User: The target is a DUF3052 domain-containing protein from Rhodospirillales: MVCAVIDPPAGFKHGLQASTASEPELILAFASDRASLGRVAARALDLYGVGGRLWFAYPKKTGPVRSDLDRDHGWEPLTQAGLLPVTQVALDNTWSALRFRLREEVPTLTRKV

The starting design is a nanobody: QVQLQESGGGLVQPGGSLRLSCAASGDISSFYFLGWYRQSPGKQRELVATITKGGFAYHVYSVKGRFTISRENAKNAWYLQMNSLKPEDTGVYYCHAYKGPLNESWGQGTQVTVSS

This is the structural model for those sequences.
């Protein structure tokens, strides 16, 4: 699996083999706050290809890192670029991740034309 | 603060074309997202298209295939090529630049009217 990991925190273990040469099948971009989100989102979208999986990791409210990002707030740079959050998972005690998909790639929205 | 000014609006018949330009007062290469929004009479401002710093472009479904966003960093400008225009495309078009939650700019708007 071709993967890109953008701005991971020091010591984060993910087992993914990063690639710089092609459209990755999986992108995991770390955003510690709203101020950094625009930068990492633009970098992630520049790598994104149709059928790829796009994930943004952000600090858990219950974890040691404080952030103005949470599941429901701060994602305007992505939604303004045509992306919708579709799935959340916990990565570890510090990080959660949200998956985003282009609006046109979500079957329910496509059928509601 | 970067200041933005739209141009290229006007009156056009259905099926016609227009090219909107947004001129910025300063360097646009550092902005992560550049975009075009529109506001139709009686409606809220809505996204039309965005382009990232690296060139990834998104167009909303209603304009995909008809409109194309592009950018020229060297000219501090970006554009919206609008083809196959429909009456539903009528509205005020605003350009937008985003670098962070406290660093975004809007233009004043340019009128586009598509009418027989």
């Amino acid at each position: 699996m071709v993967c890109a990991v953008i701005d991971p925190p020091a010591g984060f273990k993910h087992g993914l083999q990063a690639s710089t040469a092609s459209e990755p099948e999986l992108i995991l971009a770390f955003a510690s706050d709203r101020a950094s989100l625009g930068r990492v989102a633009a970098r992630a979208l520049d790598l994104y290809g149709v059928g790829g999986r796009l994930w943004f990791a952000y600090p858990k409210k219950t974890g040691p890192v404080r952030s103005d990002l949470d599941r429901d707030h701060g994602w305007e740079p992505l939604t303004q670029a045509g992306l919708l959050p579709v799935t959340q998972v916990a990565l570890d005690n510090t990080w959660s991740a949200l998956r985003f998909r282009l609006r046109e790639e979500v079957p329910t929205l496509t059928r509601k034309v | 603060q970067v200041q933005l000014q739209e141009s290229g609006g006007g009156l056009v018949q259905p099926g016609g074309s227009l090219r909107l330009s947004c001129a910025a007062s300063g360097d646009i290469s550092s902005f992560y997202f550049l975009g075009w929004y529109r506001q139709s009479p009686g409606k809220q401002r809505e996204l039309v298209a965005t382009i990232t710093k690296g060139g990834f472009a998104y167009h909303v479904y209603s304009v995909k295939g008809r409109f194309t966003i592009s950018r020229e960093n060297a000219k501090n400008a970006w554009y919206l090529q609008m083809n196959s225009l429909k009456p539903e495309d009528t509205g005020v078009y605003y350009c937008h630049a985003y670098k962070g939650p406290l660093n975004e700019s809007w233009g004043q708007g340019t009128q586009v009217t598509v009418s027989s």

How does it sit on the target?

Expert: It lies across a mostly helical surface. Numbering runs sequentially along each chain, and residues are the nanobody's unless assigned to the target. In CDR1, Y32 covers target G38, R39 and A42, while F33 meets target G38, A41, L45, P77 and A81. In CDR2, T52 and the backbones of G54 and F56 hydrogen-bond to target D46, and Y58 reaches target E104. In CDR3, Y98 rests on target P77 and P101 on target R34 and A35. Framework L47 touches target Q80.

All structures here, and all effects on binding, are computed rather than measured.

User: What does Y32K with F56D do?

Expert: Predicted affinity falls sharply, and no reliable pose emerges. Y32 originally lies against target R39, and F56 against target L45, beside D46. Both rings give way to charges that match a nearby target charge, so repulsion may compound the lost packing.

User: And Y32R with F33Y?

Expert: This design underperforms badly in silico, with its placement uncertain. Arginine would bring a positive charge near target R39, while tyrosine would add a hydroxyl to the nonpolar patch around target A41 and L45. Either could be responsible.

User: How about Y32W with Y58S?

Expert: The pair is strongly disfavored by the calculation.

User: Taking those pairs one at a time, what changes at position 32 in Y32K with F56D?

Expert: A flat ring becomes a flexible chain, which probably covers the small target G38 and A42 less well. The starting design remains the current lead.

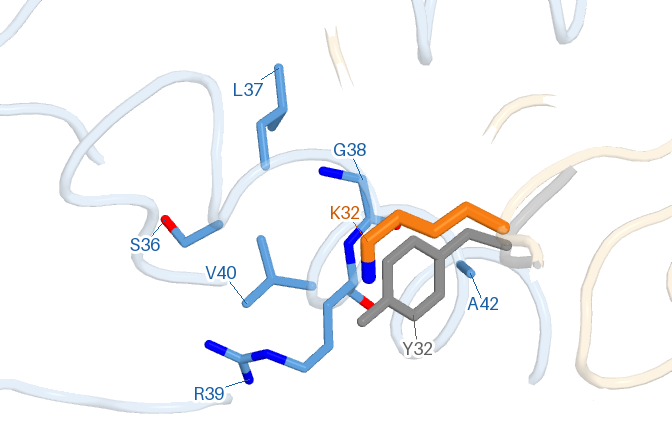
Y32K on the earlier pose near target G38, R39 and A42, with the old side chain gray, the new orange and the target blue. Only one of the repeated predictions is pictured each time, with dashes for its possible hydrogen bonds; the text goes by what most predictions agree on, which may be fewer bonds.

User: Why might the hydroxyl matter in Y32R with F33Y?

Expert: Burying one without a hydrogen-bond partner is generally costly, even when the ring is kept.

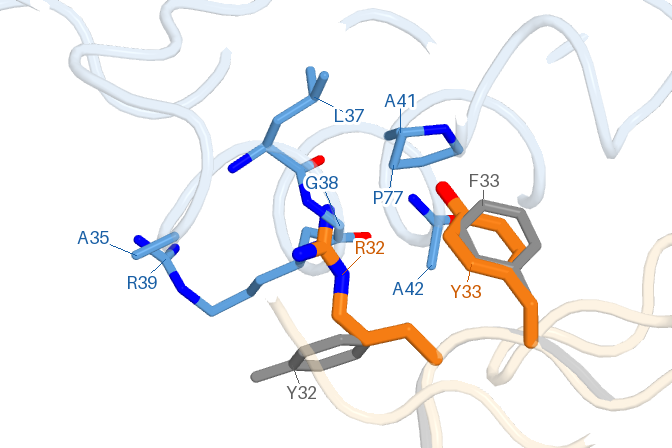
Y32R and F33Y on the earlier pose, near target G38, R39, A41 and P77.

User: And what changes in Y32W with Y58S?

Expert: Serine is probably too short to replace Y58's packing on target L102 or its hydrogen bond to target E104, and tryptophan may crowd the helix at target G38. With no dependable pose, the effects cannot be separated.

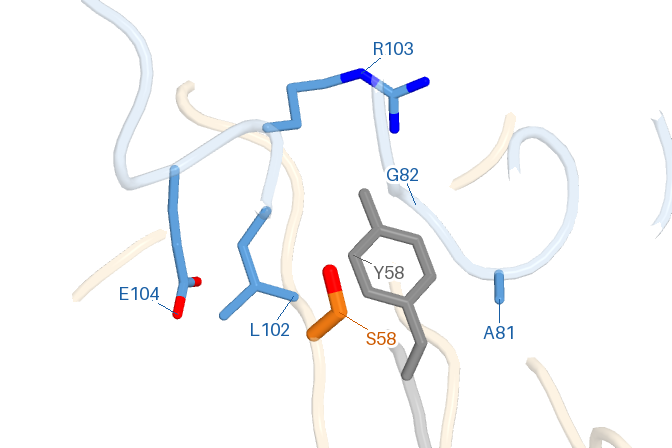
Y58S beside target A81, G82, L102 and E104.

User: What happens with T52N and K53L in CDR2?

Expert: Predicted affinity is much lower, and the binding mode is unresolved. T52 fits against target A42 and L45 while bonding to target D46, which K53 only grazes. Asparagine may not reproduce threonine's geometry, and leucine removes a positive charge near that aspartate.

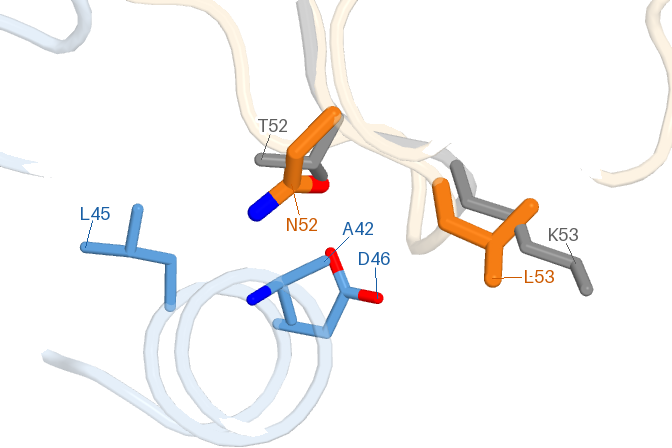
T52N and K53L on the earlier pose, with target A42, L45 and D46.

User: What about Y32N with F56Y?

Expert: Predicted affinity decreases steeply, leaving no trustworthy pose. Asparagine gives up the ring over target G38 and A42, and tyrosine adds a polar group near target L45. Both could weaken nonpolar packing.

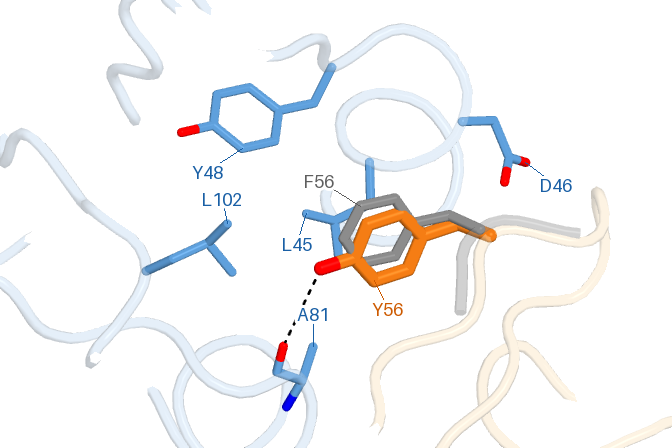
F56Y near target L45, D46 and Y48.

User: And N103D alone?

Expert: Predicted affinity is about the same. Neither residue at this CDR3 position keeps contact with the target, so the added charge seems to matter little. It is not carried forward.

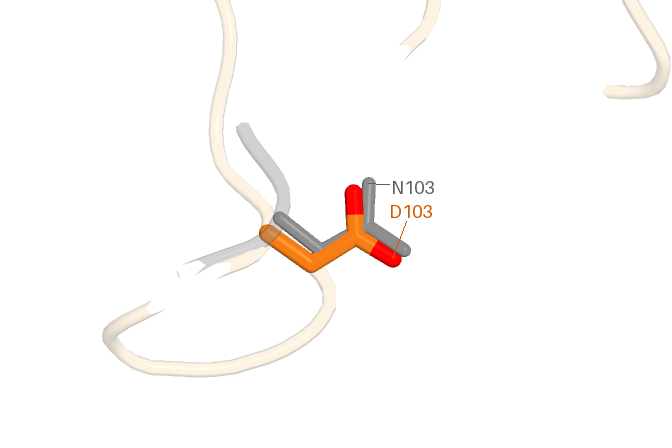
N103D, with no target residue close enough to draw.

User: How does F33W with T52G fare?

Expert: It underperforms by a wide margin in silico and cannot be placed reliably. Tryptophan may be too large for F33's site between target L45 and P77. Glycine removes the side chain that bonds to target D46, and may loosen CDR2.

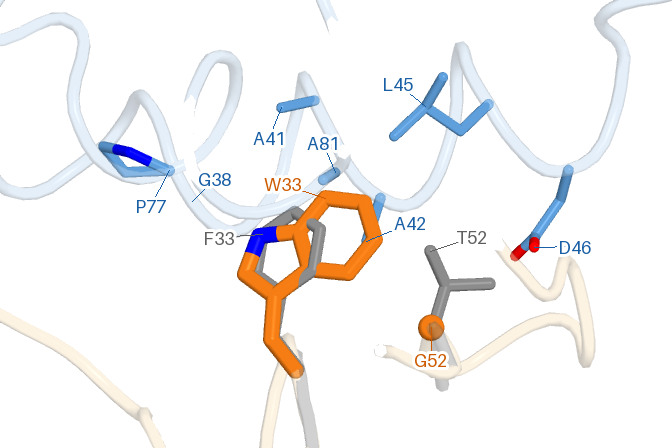
F33W and T52G on the earlier pose, near target A41, L45, D46 and P77.

User: What does Y32K with P101R give?

Expert: A large fall in predicted affinity, without a settled pose. Y32 contacts target R39 and P101 contacts target R34, so each substitution would put a positive charge by an arginine, plausibly repelling it.

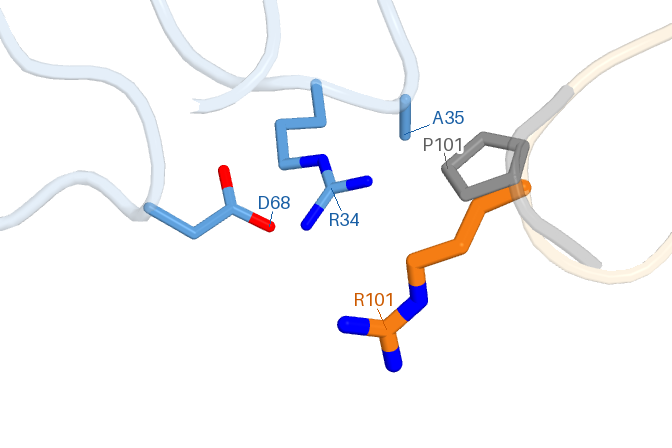
P101R on the earlier pose, with target R34, A35 and D68.

User: And Y32N with L102E in the nanobody's CDR3?

Expert: Predicted affinity is lower. N32 still touches target G38, R39 and A42, probably covering them less fully, and position 102 has no stable contact before or after. Elsewhere, F33 loses its packing on target A41, and Y58 on target E104. Since Y32N fares worse alongside F56Y, either F56Y adds harm or L102E compensates, or both.

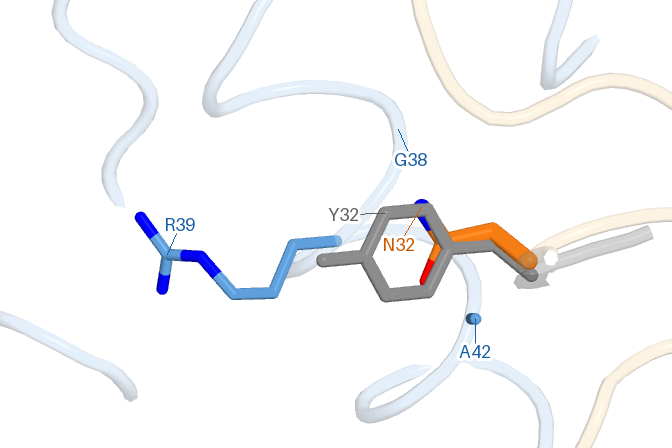
Y32N against target G38, R39 and A42.

User: What about H96L?

Expert: It is heavily disfavored by the calculation, and the pose becomes uncertain. H96, in CDR3, only brushes target Q80, so the contacts do not explain this. It might support the loop's shape.

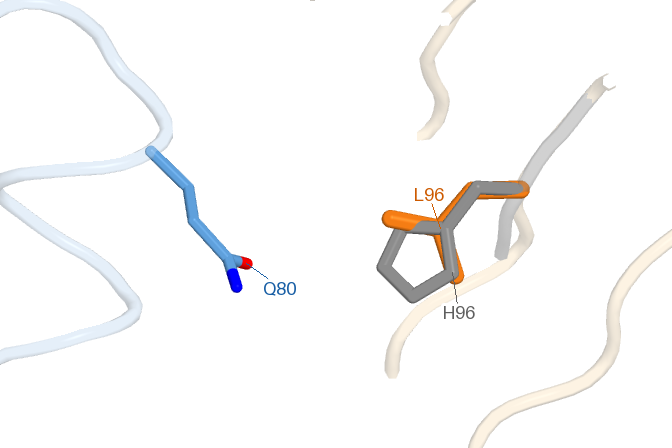
H96L on the earlier pose, near target Q80.

User: What comes of S30T with L102E?

Expert: Predicted affinity rises, and this design becomes the current lead. Neither position 30 in CDR1 nor 102 in CDR3 holds a lasting target contact, before or after. Framework Y37 gains a hydrogen bond to the backbone of target Q80, while L47 leaves that residue and F33 leaves target G38 and P77. This suggests an indirect shift in seating, which cannot be credited to either substitution alone.

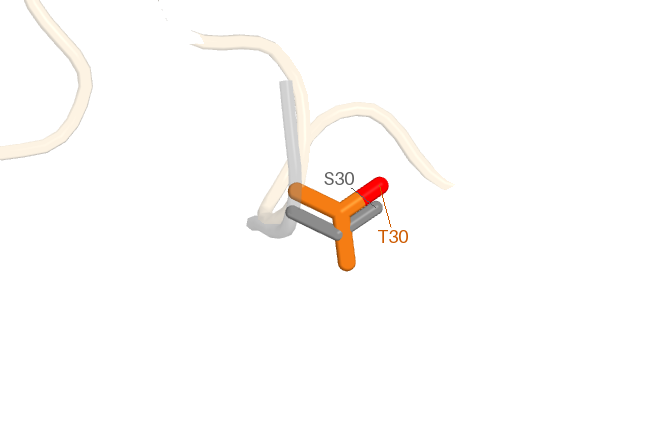
S30T, with no target residue near enough to show.

User: How does N103D behave on this lead?

Expert: Predicted affinity is essentially unchanged. The position again has no consistent target partner, and the current lead keeps N103.

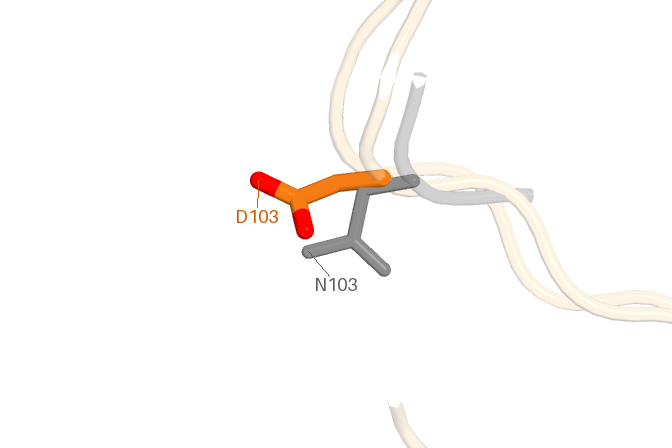
N103D, with no target residue in drawing range.

User: And Y58N?

Expert: Predicted affinity increases greatly. Y58 lies against target G82, L102 and E104 and hydrogen-bonds to the last. Asparagine trades all this for a hydrogen bond to the backbone of target A81. A shorter side chain with a less mobile partner may let CDR2 settle more snugly. The current lead now carries S30T, Y58N and L102E.

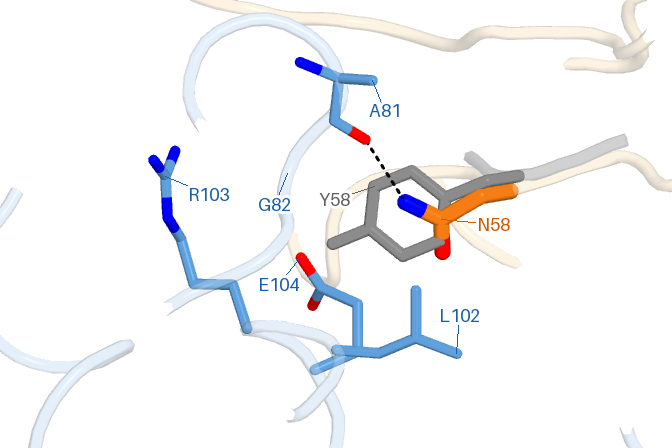
Y58N near target A81, G82, L102 and E104.

User: What does P101K do?

Expert: It makes predicted affinity far lower, with no clear binding mode. Proline rests on target R34 and A35 and restricts the CDR3 backbone. Lysine may both loosen the loop and repel the arginine, consistent with the earlier design containing P101R.

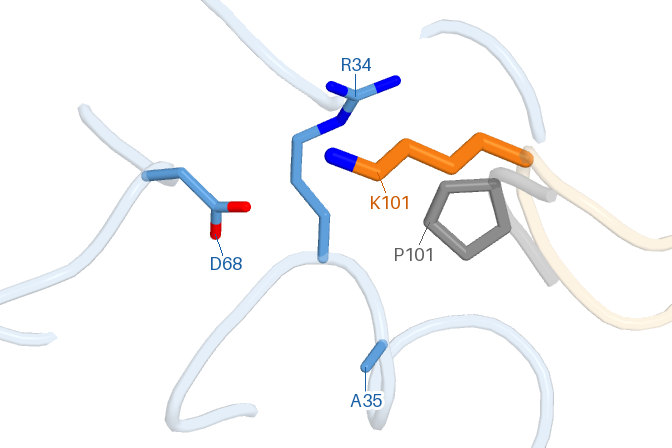
P101K on the earlier pose, beside target R34, A35 and D68.

User: How about T52I?

Expert: The design strongly underperforms in silico and has no reliable pose. Isoleucine keeps threonine's branching but is larger and lacks the hydroxyl. Losing the bond to target D46, or crowding target A42 and L45, is the likely cost.

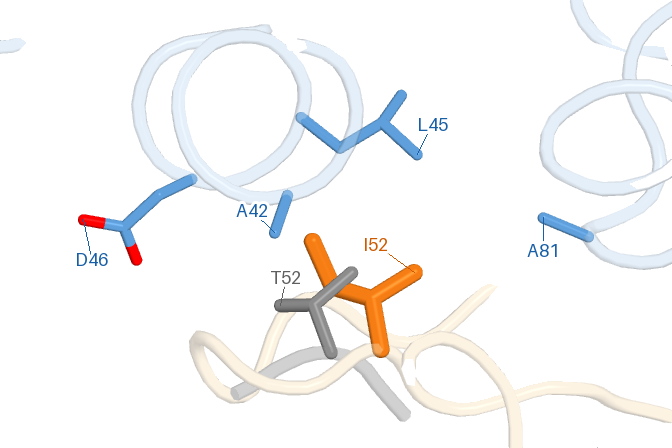
T52I among target A42, L45, D46 and A81.

User: And T52I together with F56V?

Expert: Predicted affinity again falls steeply, and placement is uncertain. In the current lead, F56 spans target L45, Y48 and L102, which valine probably cannot do. T52I is damaging by itself, however, so valine's share is unknown.

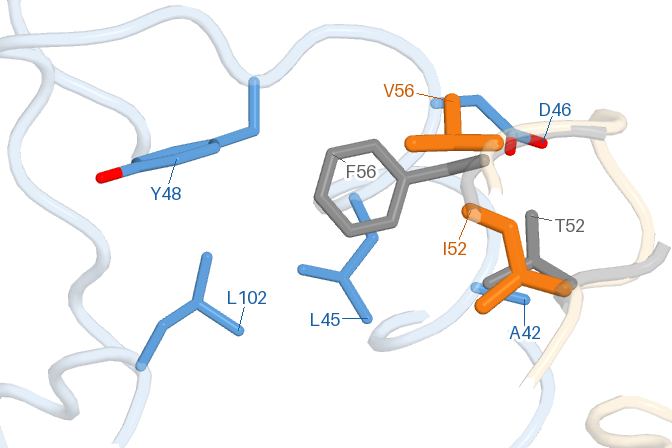
T52I and F56V on the earlier pose, near target L45, D46, Y48 and L102.

User: What about F56I with P101R?

Expert: The calculation strongly disfavors it and finds no convincing pose. Isoleucine stays hydrophobic but lacks the broad ring lying on target L45 and Y48. Arginine near target R34 could also account for the loss, given the result with P101K.

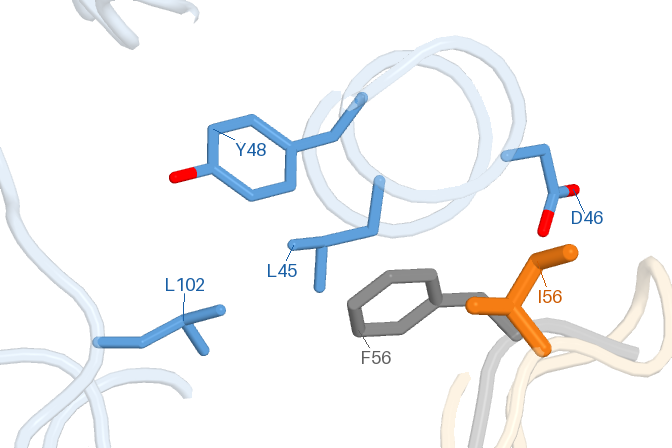
F56I on the earlier pose, with target L45, D46, Y48 and L102.

User: How does T50I compare?

Expert: Predicted affinity holds about level. Both side chains at this CDR2 position touch target A81, suggesting the hydroxyl is dispensable. F56 loses contact with target Y48 and N58 loses its bond to target A81, so that bond may not be the whole benefit of Y58N. The current lead keeps T50.

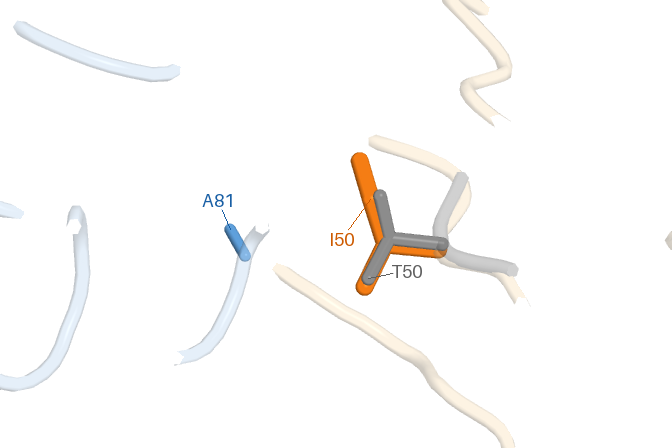
T50I next to target A81.

User: And Y32W alone?

Expert: Predicted affinity decreases sharply, with no dependable pose. Being aromatic is apparently not enough: the larger indole may not fit where tyrosine lies along target G38, R39 and A42.

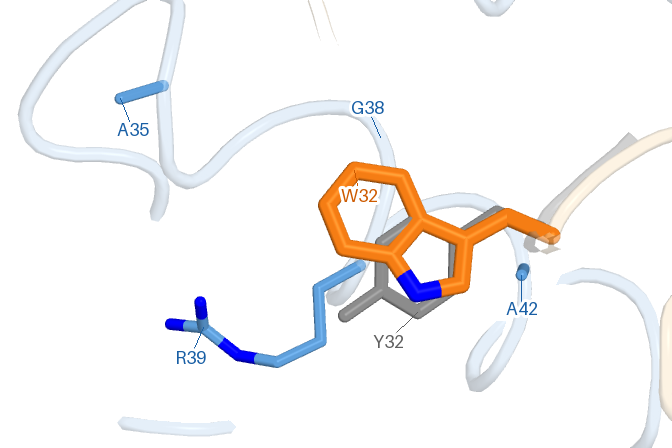
Y32W near target A35, G38, R39 and A42.

User: Which design is best overall?

Expert: The one with S30T, Y58N and L102E, which far outperforms the start in silico and has a confidently modelled interface: QVQLQESGGGLVQPGGSLRLSCAASGDISTFYFLGWYRQSPGKQRELVATITKGGFANHVYSVKGRFTISRENAKNAWYLQMNSLKPEDTGVYYCHAYKGPENESWGQGTQVTVSS

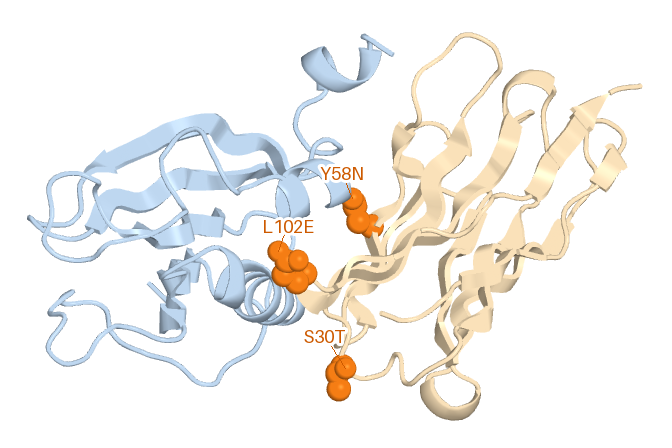
The final complex, with the target pale blue, the binder pale orange and side chains that differ from the start as orange spheres.

User: What does this target want from a binder?

Expert: The predictions favor tyrosine at 32 over target G38, R39 and A42, a small hydrogen-bonding threonine at 52 by target D46, and proline at 101 against target R34 and A35. Single substitutions support each, and also support keeping H96. Phenylalanines at 33 and 56 cover the nonpolar surface around target L45, though evidence for them comes only from paired substitutions.

Near target A81, the predictions prefer a compact asparagine at 58 to tyrosine. In that arrangement, Y37 bonds to the backbone of target Q80, and the backbone of Y61 bonds to target E104. T30 and E102 are favored as a pair, without steady contacts of their own.

The calculations argue against positive charges facing target R34 and R39, extra bulk at 32, and removing the hydroxyl that meets target D46.